# Minibinder design against a Rhabditida glutaredoxin domain

The target is a glutaredoxin domain-containing protein from Rhabditida, and the sequence used may be just one domain of it. Its site spans helix residues Y19, Y22, R25, Q26, K47 and W70, strand residues H60 to E63, and loop residues G13, G14, Y15, Y17, S59 and E68. All structures and binding effects here are inferred by computation rather than observed.

Target sequence: MNGGYMGVARQNGGYGYSYRSYIERQSRRYPVMIYTLVQCVPCNRAKHLLATTYPDVPSHYLELVGVEDWQRQLQADLHQMTGQVTFPYIFVCGDFIGGASNLFEMHKSGQLRQVLNNCMPRQ

Starting binder, 71 residues: NVSEEQIEAFPKEAQPIIRAQREEGDASPYLKGVSPEVRSAFIRALQSFLRRGSEADQDALMDAFLDLLAQ

Co-folded model of the target and the binder:
């Protein structure tokens, strides 16, 4: 059934690439790593919170336009890894924490500052 | 030399950058606004891919392309 599919896997504009490995590396590389989509209100709210209240944290993000097949494959890999189907996908200190509502709840409870302080030695 | 099929394995946004390096020897018009460190890493990965064309070079160039897009 998938014989023709096997024959073109590495030639489909990024389909043969494993975004899982990239996602895992970025989550270890940055205290906050966020995958966002253009025209995404919750994504913008998350970015704004980090920029205004956590400017001391080196946050990193990859913003997708969402029209190319490789970008859909990246989201499919994010979905498979996290169980979440919508942007934003937020990783804090190597752990997937969810989307914008999860980030805001961690912020409101003070947990976000505590977690970041623990993975970003200040002294 | 890498084939068109190998270039087409990359995202559509990356393909003109790869072709510019292969055909003109200069991808820099596509790399405006990119930090010198990210640009240099991308050009190195691009040159290695164009010279060797291995699967490892393809994956390294894909990583470098994603780093171009990230902020």
């Amino acid at each position: 059934m998938n014989g023709g599919y096997m024959g073109v896997a590495r030639q489909n504009g990024g389909y043969g690439y494993s975004y899982r490995s990239y996602i895992e590396r970025q989550s270890r590389r940055y205290p906050v790593m966020i995958y966002t989509l253009v025209q995404c209100v919750p994504c913008n709210r998350a970015k704004h919170l980090l920029a205004t209240t956590y400017p001391d944290v080196p946050s990193h993000y990859l913003e997708l336009v969402g029209v190319e097949d490789w970008q859909r494959q990246l989201q499919a890999d994010l979905h498979q890894m996290t169980g979440q189907v919508t942007f934003p996908y937020i990783f804090v200190c190597g752990d997937f924490i969810g989307g914008a509502s999860n980030l805001f709840e961690m912020h409101k409870s003070g947990q976000l500052r505590q977690v970041l302080n623990n993975c970003m030695p200040r002294q | 030399n890498v084939s068109e099929e190998q270039i087409e394995a990359f995202p559509k946004e990356a393909q003109p950058i790869i072709r510019a390096q292969r055909e003109e020897g200069d991808a820099s018009p596509y790399l405006k606004g990119v930090s010198p460190e990210v640009r240099s890493a991308f050009i190195r990965a691009l040159q290695s891919f164009l010279r060797r064309g291995s699967e490892a070079d393809q994956d390294a160039l894909m990583d470098a392309f994603l780093d171009l897009l990230a902020q």

The starting binder meets the target mainly through helix 4, with further contacts from helix 1, helix 2 and its loops. Each round changes the binder and is compared with the reference, the best design so far.

## Helix 4 and its flanks

Round 1 combines D63S, F65A and A70E, and is predicted to weaken binding greatly. No reliable pose emerges. In the reference, binder D63 hydrogen-bonds to target Y17 and forms a salt bridge with target R25, which neutral serine cannot do. Binder F65 grazes target W70 and binder A70 rests on target H60, so the other changes could also matter.

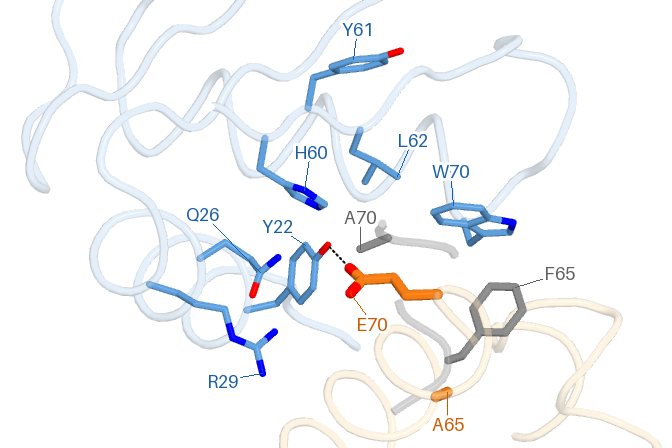
A70E and F65A near target Y22, H60 and W70, with old side chains gray, new ones orange and target residues blue. In every panel, a dashed line is a polar contact in that particular model; some don't hold up in repeat predictions, and the text doesn't count them.

Round 2, A9M with D63L, is a large predicted loss, and the model cannot place the binder confidently. Leucine offers target Y17 and R25 neither a hydrogen bond nor a charge. Methionine may also crowd the end of helix 1, where binder A9 lies against target Q11 and bonds backbone to backbone with target G14.

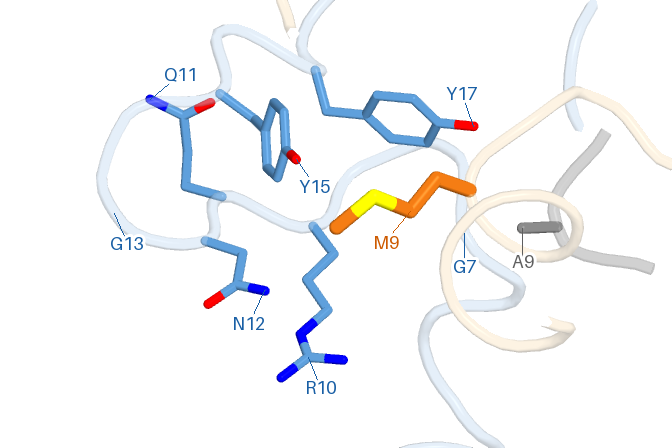
A9M beside target R10, Q11 and G13.

In round 3, D59E and L66H are predicted to be strongly deleterious, leaving the pose uncertain. Binder L66 sits among target Y17, Y19, Y22 and W70, an aromatic patch that probably suits polar histidine poorly. D59E keeps the charge that pairs with target R10 but lengthens the side chain.

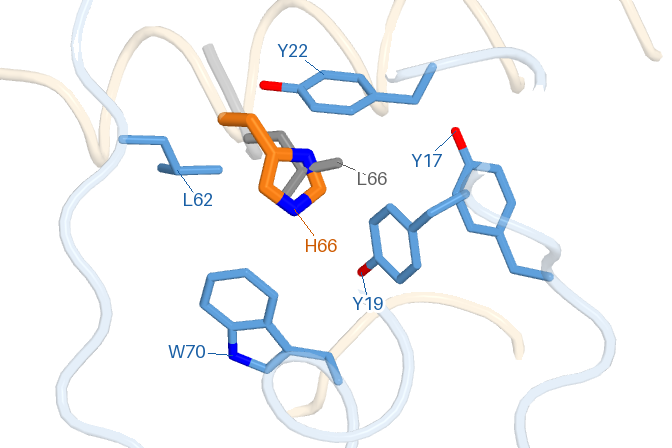
L66H among target Y17, Y19, Y22 and W70.

Round 4 brings K12G, D63M and A70F, and is far inferior by the score, with no dependable pose. Binder D63's salt bridge is again unavailable, and a large ring replaces the methyl against target H60. Binder K12 only brushes target E68, although glycine could loosen helix 2.

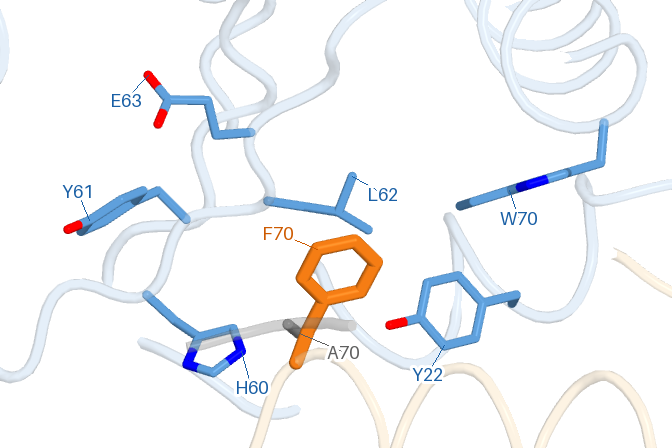
A70F near target H60, Y61 and L62.

## Binder positions 10 to 13 and helix 4

For round 5, P11L, K12R and D59E, the predicted effect is strongly negative. No convincing complex forms. Binder P11 lies on target W70, and replacing its rigid ring may alter the loop leading into helix 2. The other changes conserve charge, and their share is unknown.

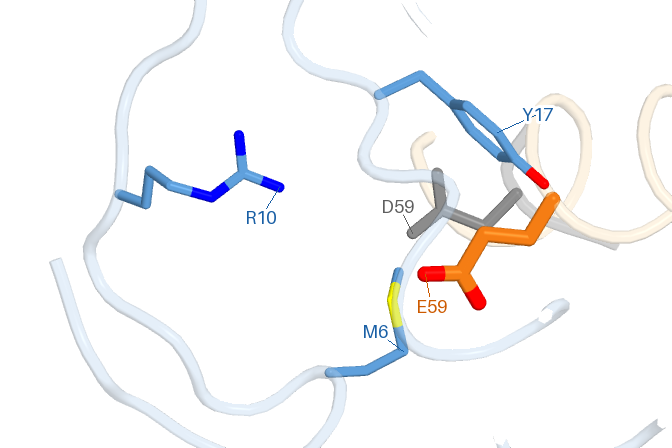
D59E near target M6, R10 and Y17.

Round 6 tries F10Y, E13W and L66R, which together are predicted to weaken binding sharply. The pose is unresolved. Arginine would put a charge into the target's aromatic patch, while tryptophan replaces binder E13, which hydrogen-bonds to target W70 and Q71. Binder F10 has no stable target contact to lose.

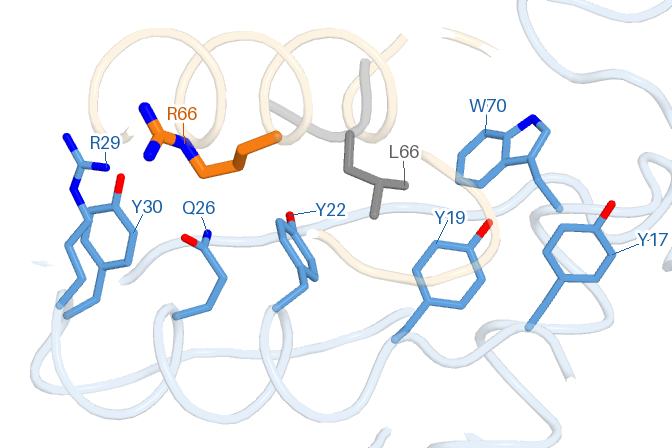
L66R with target Y17, Y19, Y22 and W70.

P11Q and E55N, in round 7, give a large predicted loss and no trustworthy pose. They remove both the binder proline lying on target W70 and the binder charge paired with target R10. Either could be responsible.

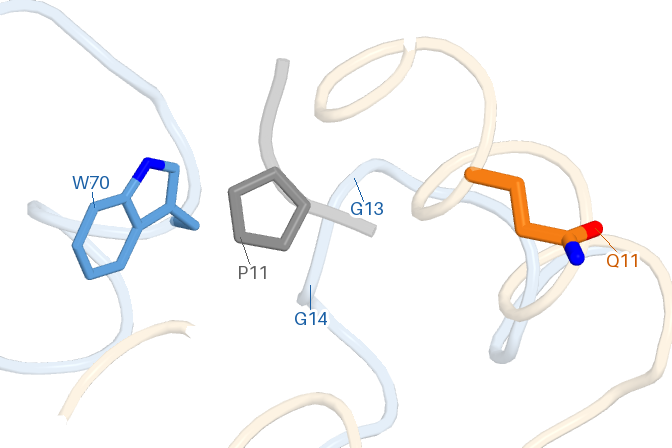
P11Q near target G13, G14 and W70, with the variant laid onto the earlier design's pose.

Round 8 pairs E13S with D59T and is predicted to strengthen binding. Binder E13 sits close to the like charge of target E68, whereas S13 hydrogen-bonds to that residue, with a backbone bond as well. Relief of repulsion plausibly outweighs the lost contacts with target W70 and Q71. Binder T59 trades the salt bridge to target R10 for packing on target Y17, and binder M62 gains contact with target G13. Both changes enter the reference, their contributions unseparated.

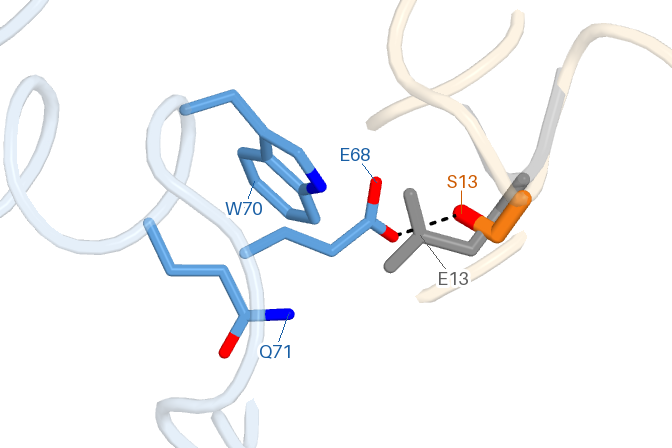
E13S beside target E68, W70 and Q71.

## The C-terminal end of helix 4

Round 9, with M62F, L66I and Q71L, is predicted to be highly deleterious. The pose shifts. Binder F62 keeps target Y19 but exchanges G13 and Y17 for Y22, and binder I66 leaves target Y17 and reaches target L62. The binder's last residue also loses its backbone hydrogen bond to target Y61, so contacts slip at both ends of the site.

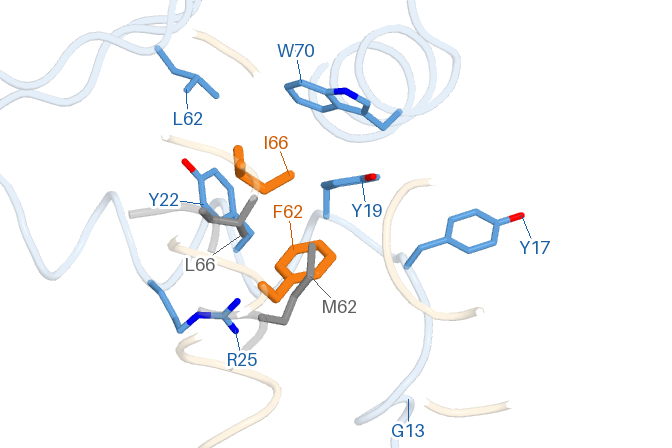
L66I and M62F among target Y17, Y19, Y22, L62 and W70.

Round 10 makes L66I, L69I and A70S, a predicted gain. Both binder isoleucines reach target L62 while keeping target W70, although I66 gives up target Y17 and Y19. Binder S70 settles against target H60, where alanine in the reference only skims nearby residues. A closer fit to the target's strand may explain the gain, and all three changes are carried forward. L66I alone is therefore an unlikely cause of round 9's result.

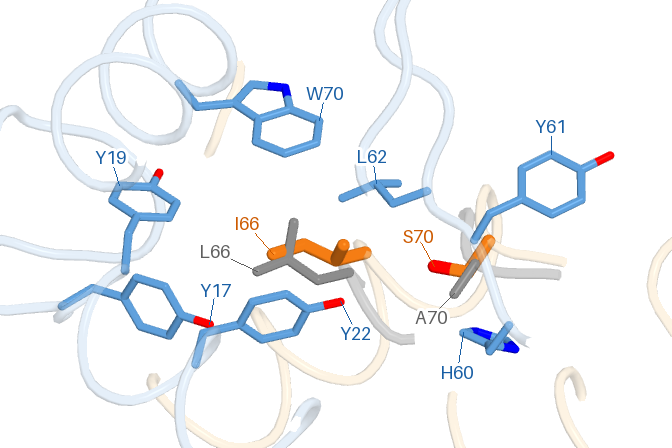
L66I and A70S with target Y22, H60, L62 and W70.

With D67N and I69N, round 11 is superior by the score. Binder N67 replaces a salt bridge to target R29 with a hydrogen bond to target Y22. Binder N69 leaves target L62, stays on W70 and forms a backbone-to-backbone bond with target E63. Binder D63 also packs against target Y22 and binder I66 regains target Y19, while binder S13 loses its backbone bond to target E68 and binder M62 its contact with target W70. The helix end seems to seat better overall, and both asparagines join the reference.

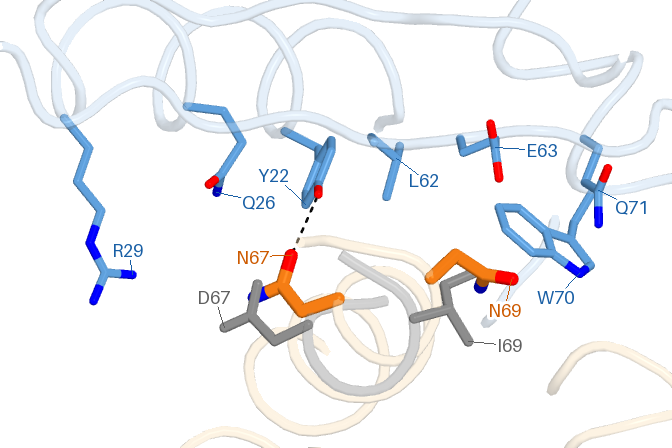
I69N and D67N near target Y22, R29, E63 and W70.

Round 12 introduces F65N and I66N, with a strongly negative predicted effect and no reliable pose. In the reference, binder F65 packs on target W70, and binder I66 contacts target Y17, Y19, Y22, L62 and W70. Small polar amides probably cover this hydrophobic surface poorly.

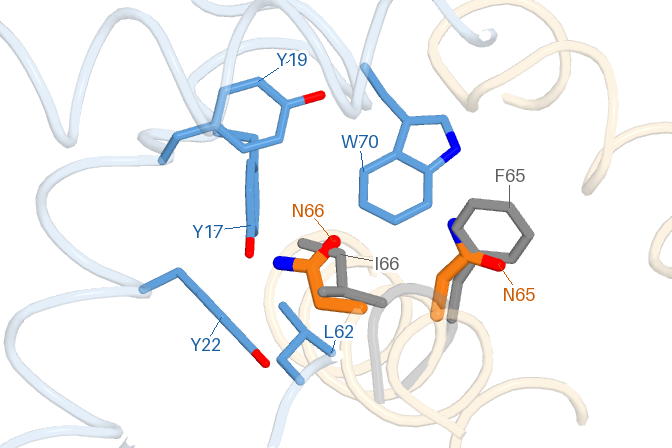
I66N and F65N near target Y19, Y22 and W70, with the variant laid onto the earlier design's pose.

In round 13, I66G and Q71I are predicted to weaken binding severely, and the binder's placement becomes uncertain. Glycine empties the aromatic patch and tends to destabilize helices. Binder Q71 bonds to target Y61 through its backbone, so the cost of isoleucine there is harder to judge.

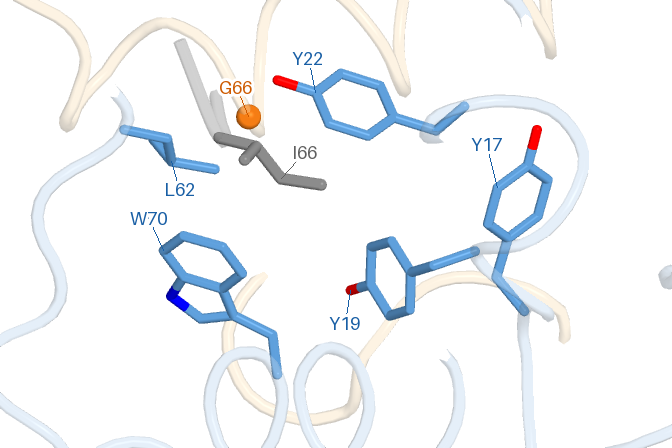
I66G among target Y17, Y19, Y22, L62 and W70.

## The face toward the target's tyrosines and W70

Round 14, Q58E plus F65H, is far inferior by the score. Binder Q58 only grazes target G14 and Y15, and E58 makes no lasting contact. Binder H65 merely brushes target W70, where phenylalanine packs against it. Reduced hydrophobic cover may contribute, but these modest differences do not fully explain the drop.

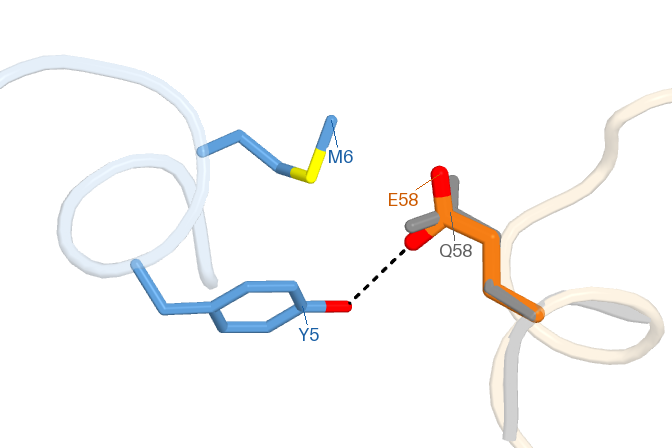
Q58E near target Y5 and M6, with the old binder laid onto the new pose.

Round 15 combines M62Y, D63M and N69M for a large predicted loss, with no credible pose. Binder D63's polar bonds to target Y17 and R25 cannot survive the change. Tyrosine may fit poorly where flexible binder M62 meets target G13, Y17 and Y19, and methionine could disturb binder N69's backbone bond to target E63.

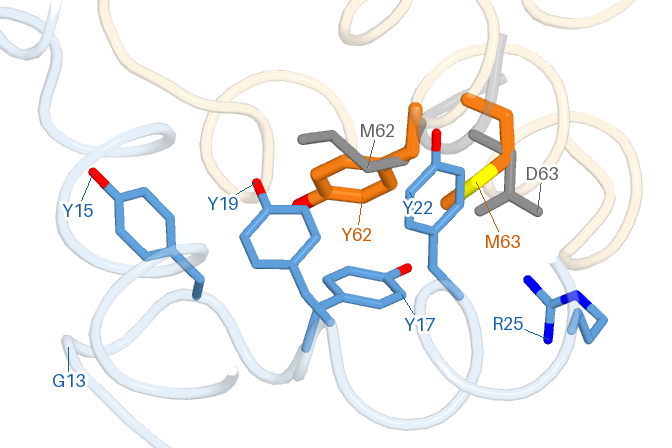
M62Y and D63M near target G13, Y17, Y19 and R25.

M62H and S70A, in round 16, are predicted to be strongly deleterious. Binder H62 hydrogen-bonds to target Y17 and Y19, but the pose moves and binder T59, D63 and I66 all lose contacts with target Y17. The new bonds apparently cost more than they return. Binder A70 keeps serine's contacts with target H60 and L62.

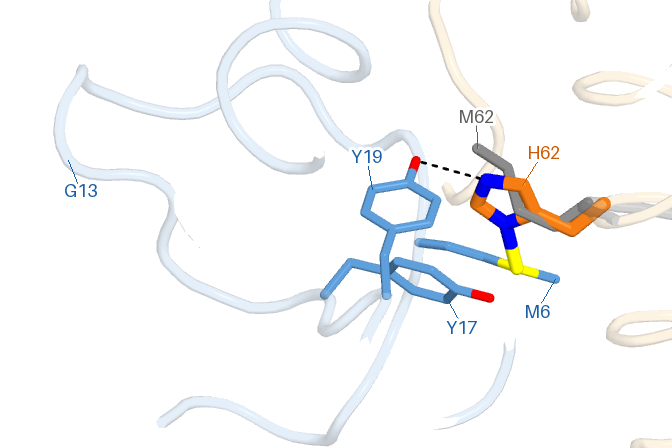
M62H beside target G13, Y17 and Y19.

Round 17 pairs F10L with S70A and is predicted to weaken binding. Binder L10 packs on target G13, which phenylalanine only skims, and binder Q58 gains hydrogen bonds to the backbone of target G13 and Y15. Binder A70 still lies on target H60 and L62, so the contacts do not explain the loss. It is smaller than in round 16, which hints that M62H adds a cost there.

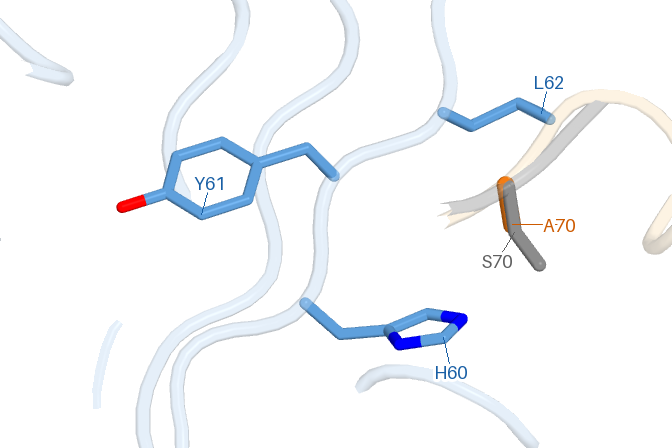
S70A against target H60, Y61 and L62.

Round 18, E5R, A9K and M62F, is predicted to be roughly neutral, and the reference stays. Binder R5 loses a faint contact with target Y15, and binder K9 loses alanine's backbone bonds to target G13 and G14. Binder F62 keeps target Y17 and Y19 but not G13, while binder T59 leaves target Y17. These contacts seem dispensable here, and a hydrophobic ring appears tolerable at binder position 62.

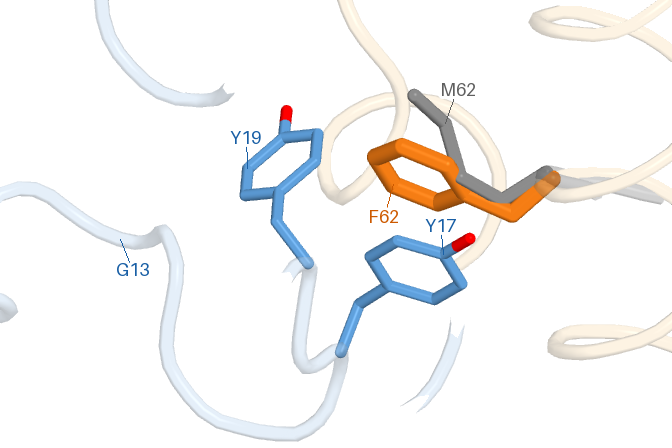
M62F near target G13, Y17 and Y19.

Round 19 applies I66L and N69L, a large predicted loss. Binder L66 misses target Y19 and L62, and binder L69 keeps target W70 but lacks the backbone bond to target E63. Binder D63 and N67 both lose contact with target Y22. New backbone bonds from binder K12 and S13 to target E68 apparently do not compensate for the looser helix end.

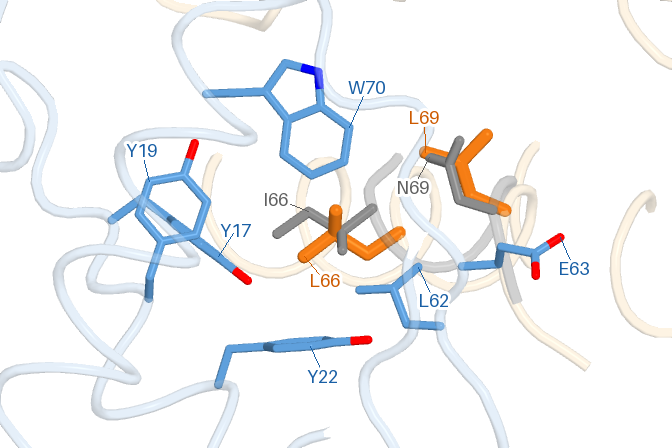
I66L and N69L among target Y19, Y22, L62, E63 and W70.

## The whole interface

The best design comes from round 11 and carries E13S, D59T, L66I, D67N, L69N and A70S. It is far superior to the start by the score, and its interface is modelled with confidence.

Final binder: NVSEEQIEAFPKSAQPIIRAQREEGDASPYLKGVSPEVRSAFIRALQSFLRRGSEADQTALMDAFINLNSQ

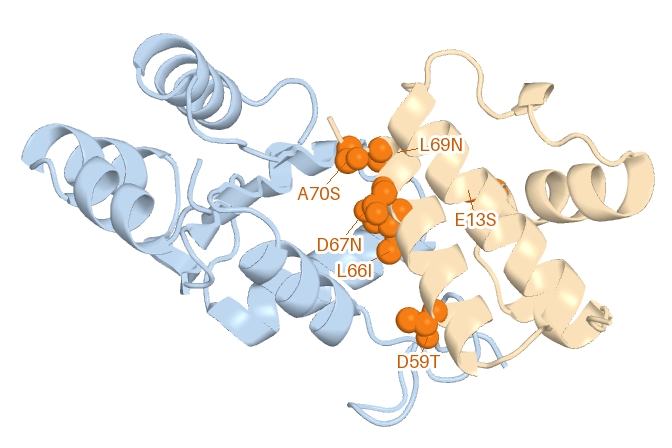
The final complex, with the target pale blue, the binder pale orange and side chains that differ from the start as orange spheres.

Every round changes several residues, so preferences at single positions are inferences. The predictions favor a hydrophobic helix face against the target's aromatic patch. At its center is binder position 66, preferably isoleucine, touching target Y17, Y19, Y22, L62 and W70. Binder M62 packs on the tyrosines, with phenylalanine tolerated in one setting, while binder F65 and P11 cover target W70.

Around this core, the predictions favor short polar side chains. Binder D63 pairs with target R25 and Y17, and every variant lacking it fares much worse. Binder S13 suits target E68, T59 lies on target Y17, and N67 bonds to target Y22. Binder N69, S70 and Q71 hold the chain's end along the target strand from H60 to E63, largely through backbone bonds.

The predictions disfavor polar, charged or absent side chains at binder position 66, loss of the acid at 63, and replacement of F65 or P11. They also argue against polar rings at 62, an acid facing target E68, and bulky hydrophobic residues at 70 or 71.